Editing a minibinder against a Rozella allomycis repeat protein

A single tryptophan lies among the mostly helical residues of this binding site, alongside tyrosines, aliphatic side chains and charged groups. The target is the pentacotripeptide-repeat region of a PRORP domain-containing protein from Rozella allomycis, and the binder is a helical miniprotein of 74 residues.

Target sequence: MMHKSIAIEEDIQTSLIRLNALSFLGQSDEIMKIISSTWSIYVKSLSYDKSKPVSSIIHAMNDIMELQKTRYPHENIDAAISSCIDGMGFKKAGYELEEMWMKLKKSYVLNENAYNSAIEAFCRLKKQGRVIDLLVEMKKNKINLNDKTIYSFSVFLKDAHPNVYKEALDKIKE

Starting binder: MRRRRRRRLSRAARMFVKAQRRLTPEEFIELAKELASVSSEEELEEIREKYGLSKDEVSALIQMFEMAARARRR

Predicted complex (target, then binder):
């Protein structure tokens, strides 16, 4: 049945090529793994779009948290969390970051990547003292303090805030 | 050109999450499986109508599944 224009046929060919690329998504567990990646992509795309306010990140993260808690409780949300924190730092949203940080800690056990994102975000916000607070918290919660953590605060603190940098190094050694 | 692709990706991801909020997980998984098996436009249109999706929503879901699937294969 020939009822499509040439432009419509080209759109169909593009769609069918894309659908062929999805052929290995026939299993439920593979589909579930894609959901967490999509959540991270969603939040990250808002973080890198200069035309999007921080409120869009907050709404997206709240929607994702609601989905994770009520409908997809086994899905990993950690990448979306880190993207959210990164985005709030990029947008210089200090009050909103503090509020979201507390909300996330109530709902989730935050990992090293979330803490490293928070360290970098608070450095961008010129809240260098919060780095010390976060390092103390990481030690208290037995979260790994590795070379990535040291790199994250060194980039921002070593030259510009040497007293805070030294204090941060001292906290790692304790 | 890069800005156009980023805006399409952001919009597609939002539509993906919007569909997740409207459908149960079982319905969403079945939708993904049906999309993965489509071989014609008629079948695609039947799926779109079955789940009450706009053409833009279906296009966005396909785009997000494709991108996420390629990312996980690596």
């Amino acid at each position: 049945m020939m009822h499509k224009s040439i432009a419509i046929e080209e759109d169909i060919q593009t769609s069918l090529i894309r659908l062929n690329a999805l052929s290995f998504l026939g299993q439920s567990d593979e589909i579930m793994k894609i959901i967490s990646s999509t959540w991270s992509i969603y939040v990250k795309s808002l973080s890198y779009d200069k035309s999007k306010p921080v409120s869009s990140i907050i709404h997206a993260m709240n929607d994702i948290m609601e989905l994770q808690k009520t409908r997809y409780p086994h899905e990993n949300i950690d990448a979306a969390i880190s993207s959210c924190i990164d985005g709030m730092g990029f947008k210089k949203a200090g009050y909103e970051l503090e509020e979201m940080w507390m909300k996330l800690k109530k709902s989730y056990v935050l990992n090293e990547n979330a803490y490293n994102s928070a360290i970098e975000a608070f450095c961008r916000l010129k809240k260098q003292g919060r780095v010390i607070d976060l390092l103390v918290e990481m030690k208290k919660n037995k979260i790994n303090l590795n070379d990535k953590t040291i790199y994250s605060f060194s980039v921002f603190l070593k030259d510009a805030h040497p007293n805070v940098y030294k204090e941060a190094l001292d906290k790692i050694k304790e | 050109m890069r800005r156009r692709r980023r805006r399409r990706l952001s919009r597609a991801a939002r539509m993906f999450v919007k569909a997740q909020r409207r459908l149960t997980p079982e319905e969403f998984i079945e939708l993904a499986k049906e999309l993965a098996s489509v071989s014609s436009e008629e079948e695609l249109e039947e799926i779109r109508e079955k789940y009450g999706l706009s053409k833009d929503e279906v296009s966005a879901l396909i785009q997000m599944f494709e991108m996420a699937a390629r990312a996980r294969r690596r």

All structures and effects here come from computation, and none from experiment. Each variant edits the binder and is compared with the working design, the best one so far.

Problem. The binder's loop residue Leu23 makes a backbone hydrogen bond to target Arg71. What follows from changing leucine 23 to glutamate?

Solution. The predicted effect is strongly negative, and the edit is dropped. The variant has no reliable placement on the target. Glutamate keeps the same backbone groups, so that bond does not explain the result; leucine may help hold the loop in shape.

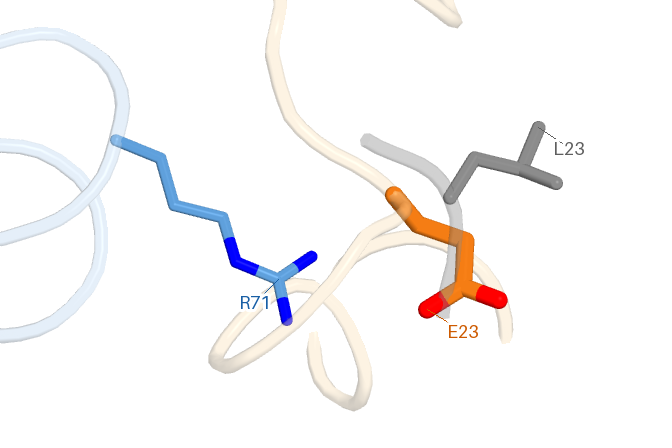
Leucine 23 to glutamate, overlaid on the earlier pose near Arg71, with the old side chain gray, the new one orange and target residues blue. Throughout, dashed lines are the polar contacts of just the one model drawn; only those that persist from model to model count as bonds in the text.

Problem. Ser10, in the binder's first helix, hydrogen-bonds to target Ser45. How does serine 10 to threonine fare?

Solution. The predicted effect is neutral, and serine stays. Threonine makes the same bond, and its extra methyl group appears to add little.

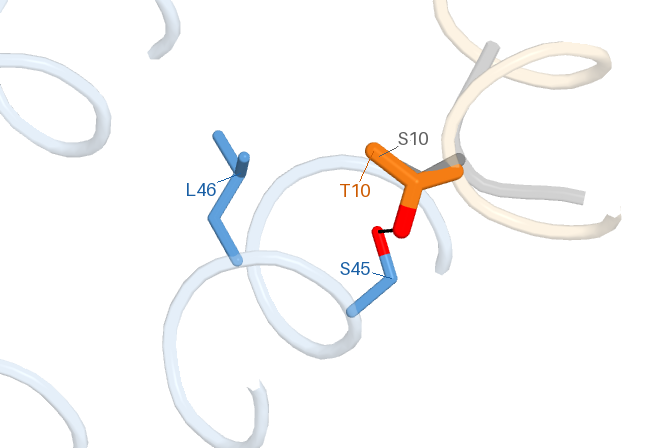
Serine 10 to threonine, with target Ser45 and Leu46.

Problem. Further along that helix, Val17 rests against target Tyr42. What does valine 17 to proline do?

Solution. It underperforms badly in silico and is discarded. No dependable complex emerges. Proline lacks the amide hydrogen that a helix needs, so it probably distorts this stretch of the binding surface.

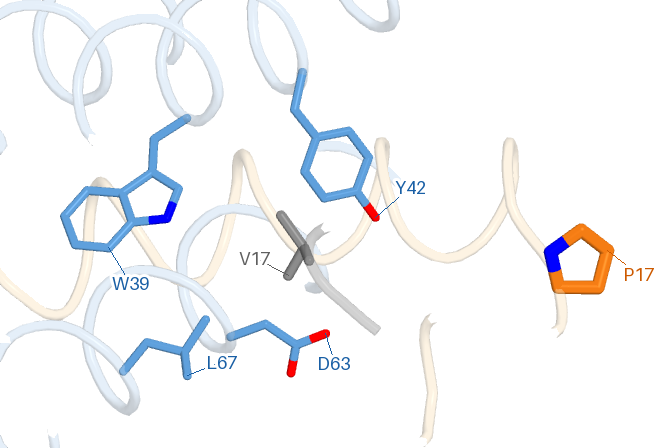
Valine 17 to proline, overlaid on the earlier pose beside target Trp39, Tyr42, Asp63 and Leu67.

Problem. The binder's Gln20 hydrogen-bonds to target Trp39, touches Leu67 and makes a backbone bond to Arg71. What comes of glutamine 20 to phenylalanine?

Solution. The predicted effect is large and negative, so glutamine remains. The binding arrangement becomes uncertain. A phenyl ring cannot replace the amide's hydrogen bond and may be too bulky here.

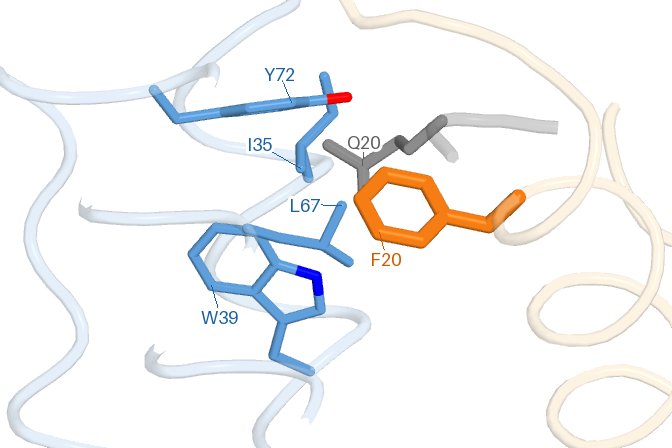
Glutamine 20 to phenylalanine, with target Ile35, Trp39, Leu67 and Tyr72.

Problem. The binder's Ser10 bonds to target Ser45, while Ala69, in its fourth helix, touches target Phe24. What if serine 10 to threonine accompanies alanine 69 to asparagine?

Solution. The pair performs on a par with the working design in silico, and neither edit is kept. Thr10 retains the bond and reaches target Leu46, while Asn69 touches both Leu22 and Phe24. Added contact need not mean added benefit.

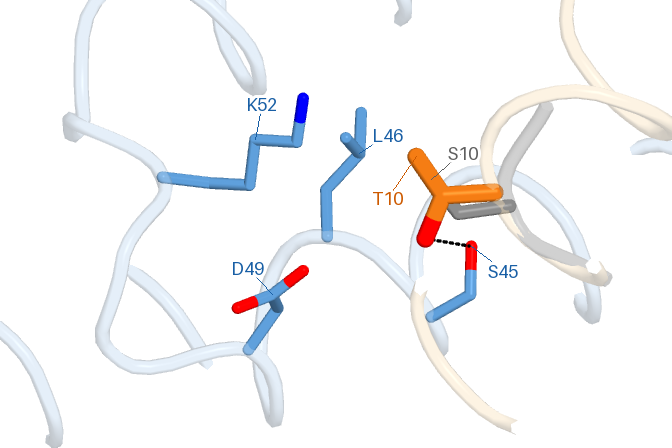
Serine 10 to threonine, with target Ser45, Leu46, Asp49 and Lys52.

Problem. Glu66, in the binder's fourth helix, lies against target Arg18 and forms a salt bridge with it. How does glutamate 66 to aspartate compare?

Solution. It outperforms in silico and becomes the working design. Asp66 keeps the salt bridge and adds a hydrogen bond to target Ser15. Nearby, binder Ile62 trades target Arg18 for Ile12 and Leu16, and binder Phe65 gains Leu19, while binder Val38 and Glu41 lose contacts with Leu19 and Ile12, respectively. The shorter acid seems to let this helix settle differently without giving up its charge partner.

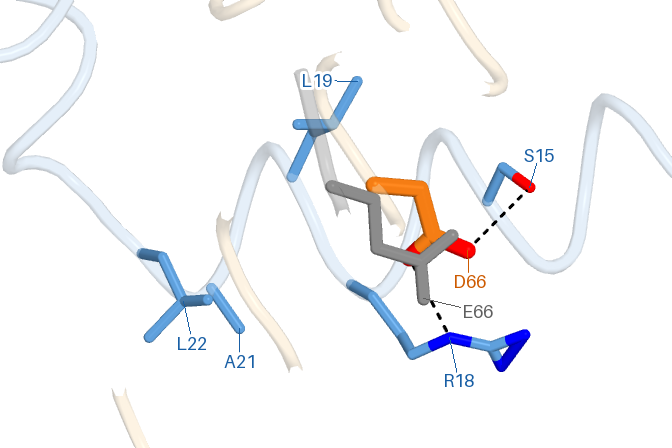
Glutamate 66 to aspartate, with target Ser15, Arg18, Leu19, Ala21 and Leu22.

Problem. Arg21, in the binder's first helix, forms a salt bridge with target Asp63, touches Leu67 and bonds through its backbone to Arg71. What is the effect of arginine 21 to phenylalanine?

Solution. The variant underperforms by a wide margin in silico and is set aside. Its position on the target is unresolved. Losing the positive charge opposite Asp63 is a likely cause.

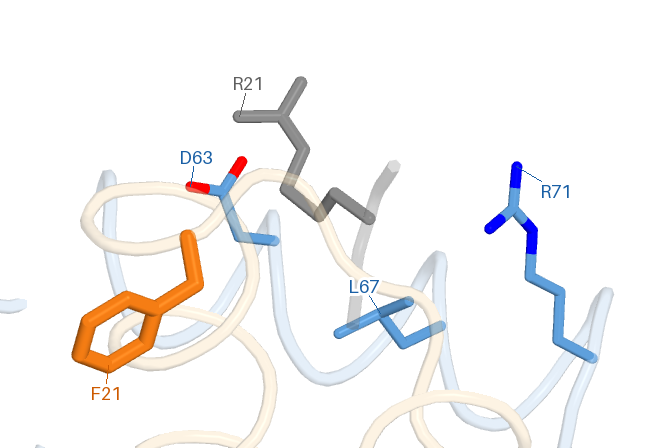
Arginine 21 to phenylalanine, overlaid on the earlier pose near target Asp63, Leu67 and Arg71.

Problem. Phe28, in the binder's second helix, contacts target Ile35, and binder Ala69 now touches target Leu22. How do phenylalanine 28 to isoleucine and alanine 69 to isoleucine fare together?

Solution. The predicted effect is neutral, and the pair is not retained. Ile28 still meets Ile35, and Ile69 adds target Leu19. Binder Gln20 gains a hydrogen bond to target Thr38, but binder Arg21 lies less closely against target Asp63. Such gains and losses may cancel.

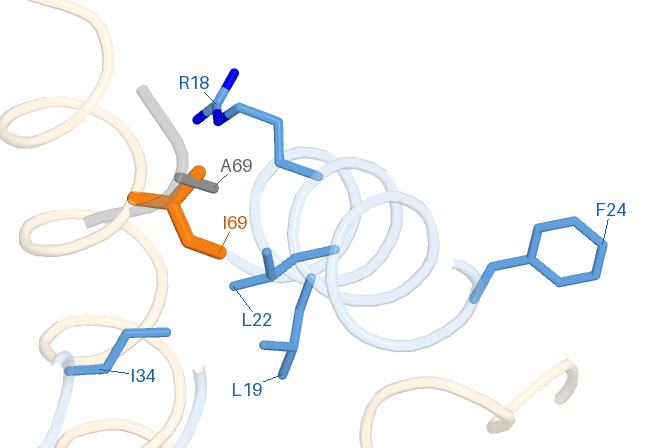
Alanine 69 to isoleucine, with target Arg18, Leu19, Leu22, Phe24 and Ile34.

Problem. Binder Ser10 still hydrogen-bonds to target Ser45. What happens with serine 10 to alanine?

Solution. Little changes in silico, and serine stays. Ala10 only grazes target Tyr42, Ser45 and Leu46, which suggests that the hydrogen bond contributes little.

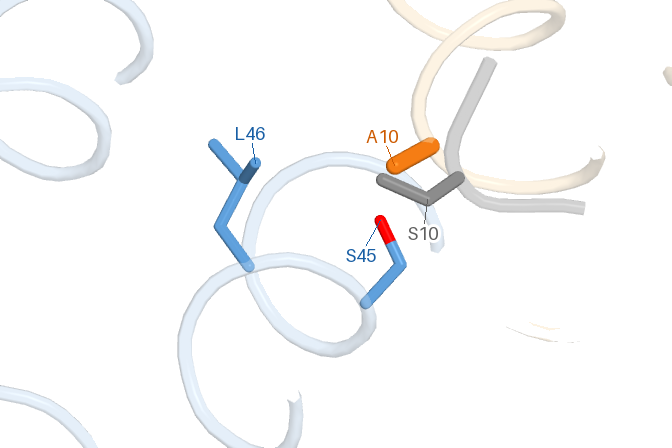
Serine 10 to alanine, with target Ser45 and Leu46.

Problem. Ala13, in the binder's first helix, sits against target Tyr42. Where does alanine 13 to glycine lead?

Solution. The predicted effect is positive, and the edit is carried forward. Gly13 hardly reaches Tyr42, but binder Ser10 now nestles against target Ser45, and binder Arg72 gains the contact with target Ile34 that binder Phe16 loses. Glycine usually destabilizes helices, yet removing the methyl group may allow a closer fit here.

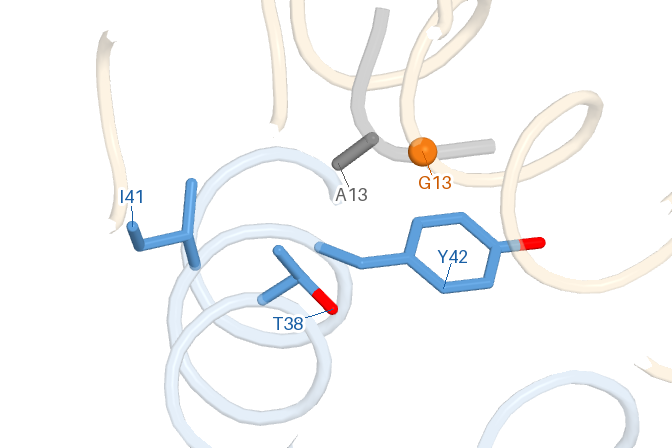
Alanine 13 to glycine, with target Thr38, Ile41 and Tyr42.

Problem. The binder's loop residue Val38 now touches target Leu16 and makes a backbone bond to Asn20. What does valine 38 to methionine bring?

Solution. The variant matches the working design in silico and is not adopted. Met38 keeps the Leu16 contact without the backbone bond, so either hydrophobic side chain seems adequate.

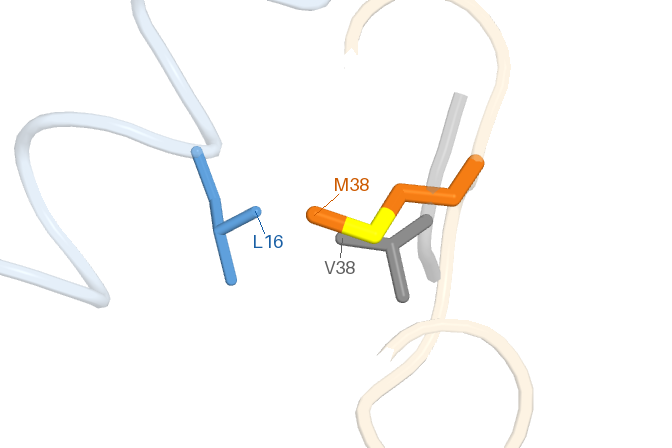
Valine 38 to methionine, with target Leu16.

Problem. Arg6, early in the binder's first helix, leans on target Tyr48. How does arginine 6 to alanine perform?

Solution. It outperforms the working design in silico and replaces it. Ala6 touches both Tyr48 and Asp49. A small, helix-friendly residue may seat better here, and less positive charge may suit the neighborhood of target Lys50 and Lys52.

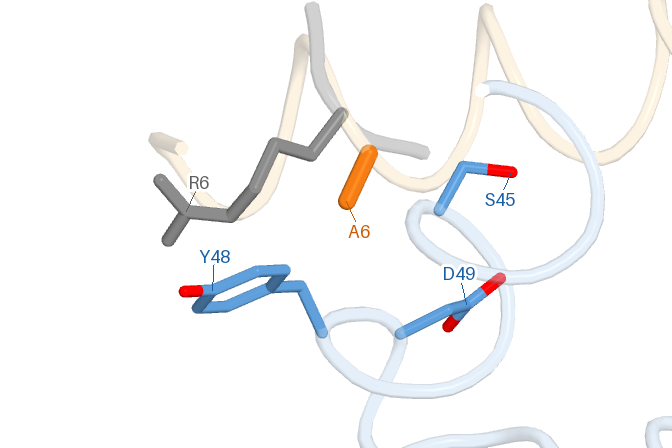
Arginine 6 to alanine, with target Ser45, Tyr48 and Asp49.

Problem. Binder Arg21 retains its salt bridge to target Asp63 and its contacts with Leu67 and Arg71. What does arginine 21 to phenylalanine do in this background?

Solution. The predicted effect is again strongly negative, and arginine stays. No trustworthy complex is obtained, consistent with a continuing need for the charge pair.

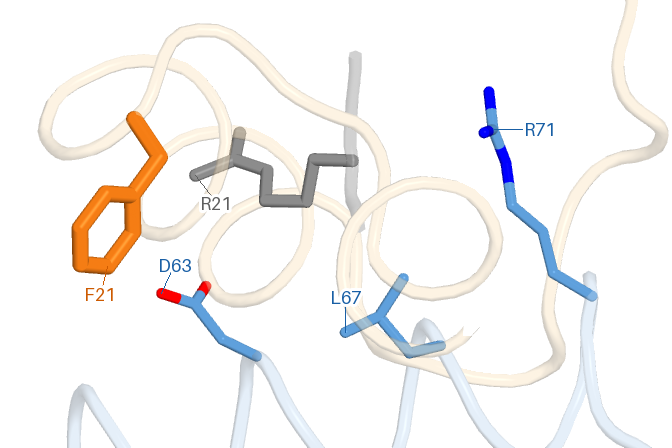
Arginine 21 to phenylalanine, overlaid on the earlier pose beside target Asp63, Leu67 and Arg71.

Problem. Binder Ser10 now touches target Ser45 and Leu46, bonding to Ser45 through the backbone and also to Asp49. How does serine 10 to alanine fare here?

Solution. The predicted effect is neutral, and the edit is left out. Ala10 loses the Asp49 bond but keeps the rest, so the hydroxyl again looks dispensable.

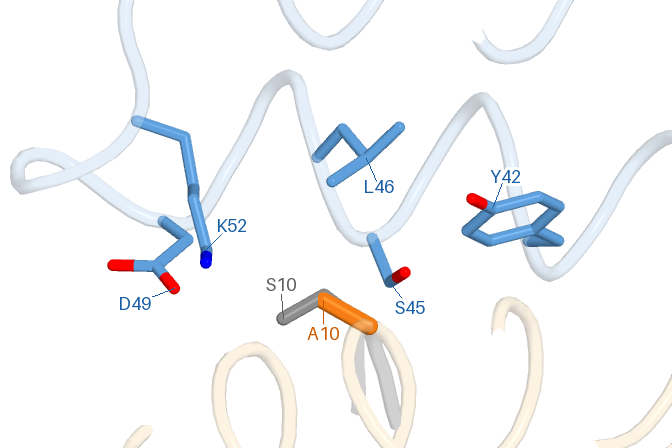
Serine 10 to alanine, with target Tyr42, Ser45, Leu46, Asp49 and Lys52.

Problem. Ala71, in the binder's fourth helix, just brushes target Ile41. What results from alanine 71 to glutamate?

Solution. The two designs are about level in silico, so alanine remains. Glu71 makes fuller contact with Ile41, but its charge finds no partner on the target, which may limit its value.

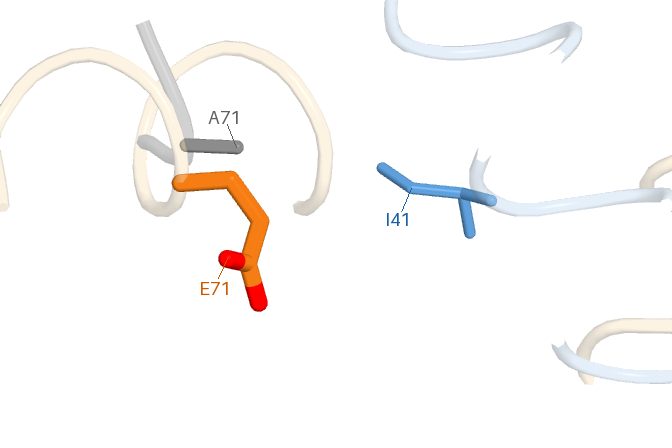
Alanine 71 to glutamate, with target Ile41.

Problem. Binder Phe28 contacts target Ile35, and binder Phe65 contacts target Leu19 and Ile34. What about phenylalanine 28 to isoleucine together with phenylalanine 65 to leucine?

Solution. The pair outperforms in silico, and both edits are kept. Ile28 holds on to Ile35, while Leu65 keeps Leu19 and gives up Ile34. Binder Gln20 gains a hydrogen bond to target Tyr72, and binder Val17 takes up the Leu67 contact that Arg21 loses. Smaller aliphatic groups may fit this surface better, but neither edit is tested alone, so neither can claim the credit.

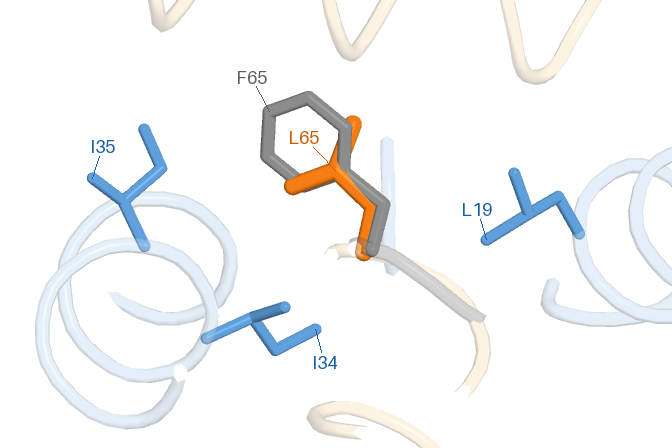
Phenylalanine 65 to leucine, with target Leu19, Ile34 and Ile35.

This variant is the overall best, carrying Ala6, Gly13, Ile28, Leu65 and Asp66. It far outperforms the starting binder in silico, and its interface is predicted with confidence.

Final binder: MRRRRARRLSRAGRMFVKAQRRLTPEEIIELAKELASVSSEEELEEIREKYGLSKDEVSALIQMLDMAARARRR

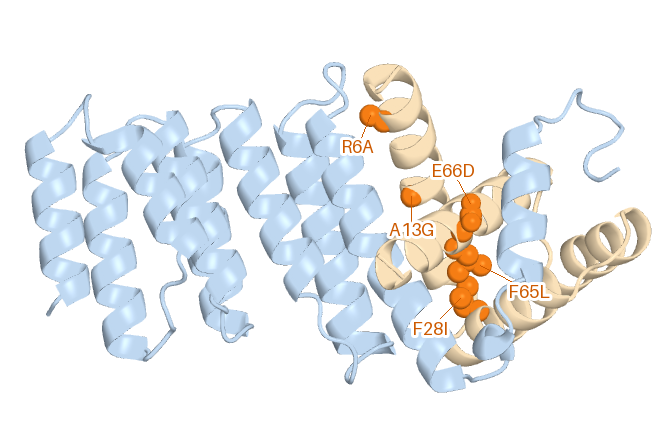
The final complex, with the target pale blue, the binder pale orange and side chains that differ from the start as orange spheres.

The predictions favor a hydrophobic contact surface flanked by specific polar partners. On one side, binder Gln20 offers an amide to target Trp39 and Tyr72, and binder Arg21 offers a positive charge to target Asp63. On the other, a short acid at binder position 66 serves both target Arg18 and Ser15. Between them, binder Val17, Ile28 and Leu65 cover target Tyr42, Ile35 and Leu19.

Very small residues are favored at binder positions 6 and 13. Position 10 accepts serine, threonine or alanine, and the larger side chains tried at 38, 69 and 71 bring no clear gain. The predictions argue against proline at 17, phenylalanine at 20 or 21, and glutamate in place of Leu23.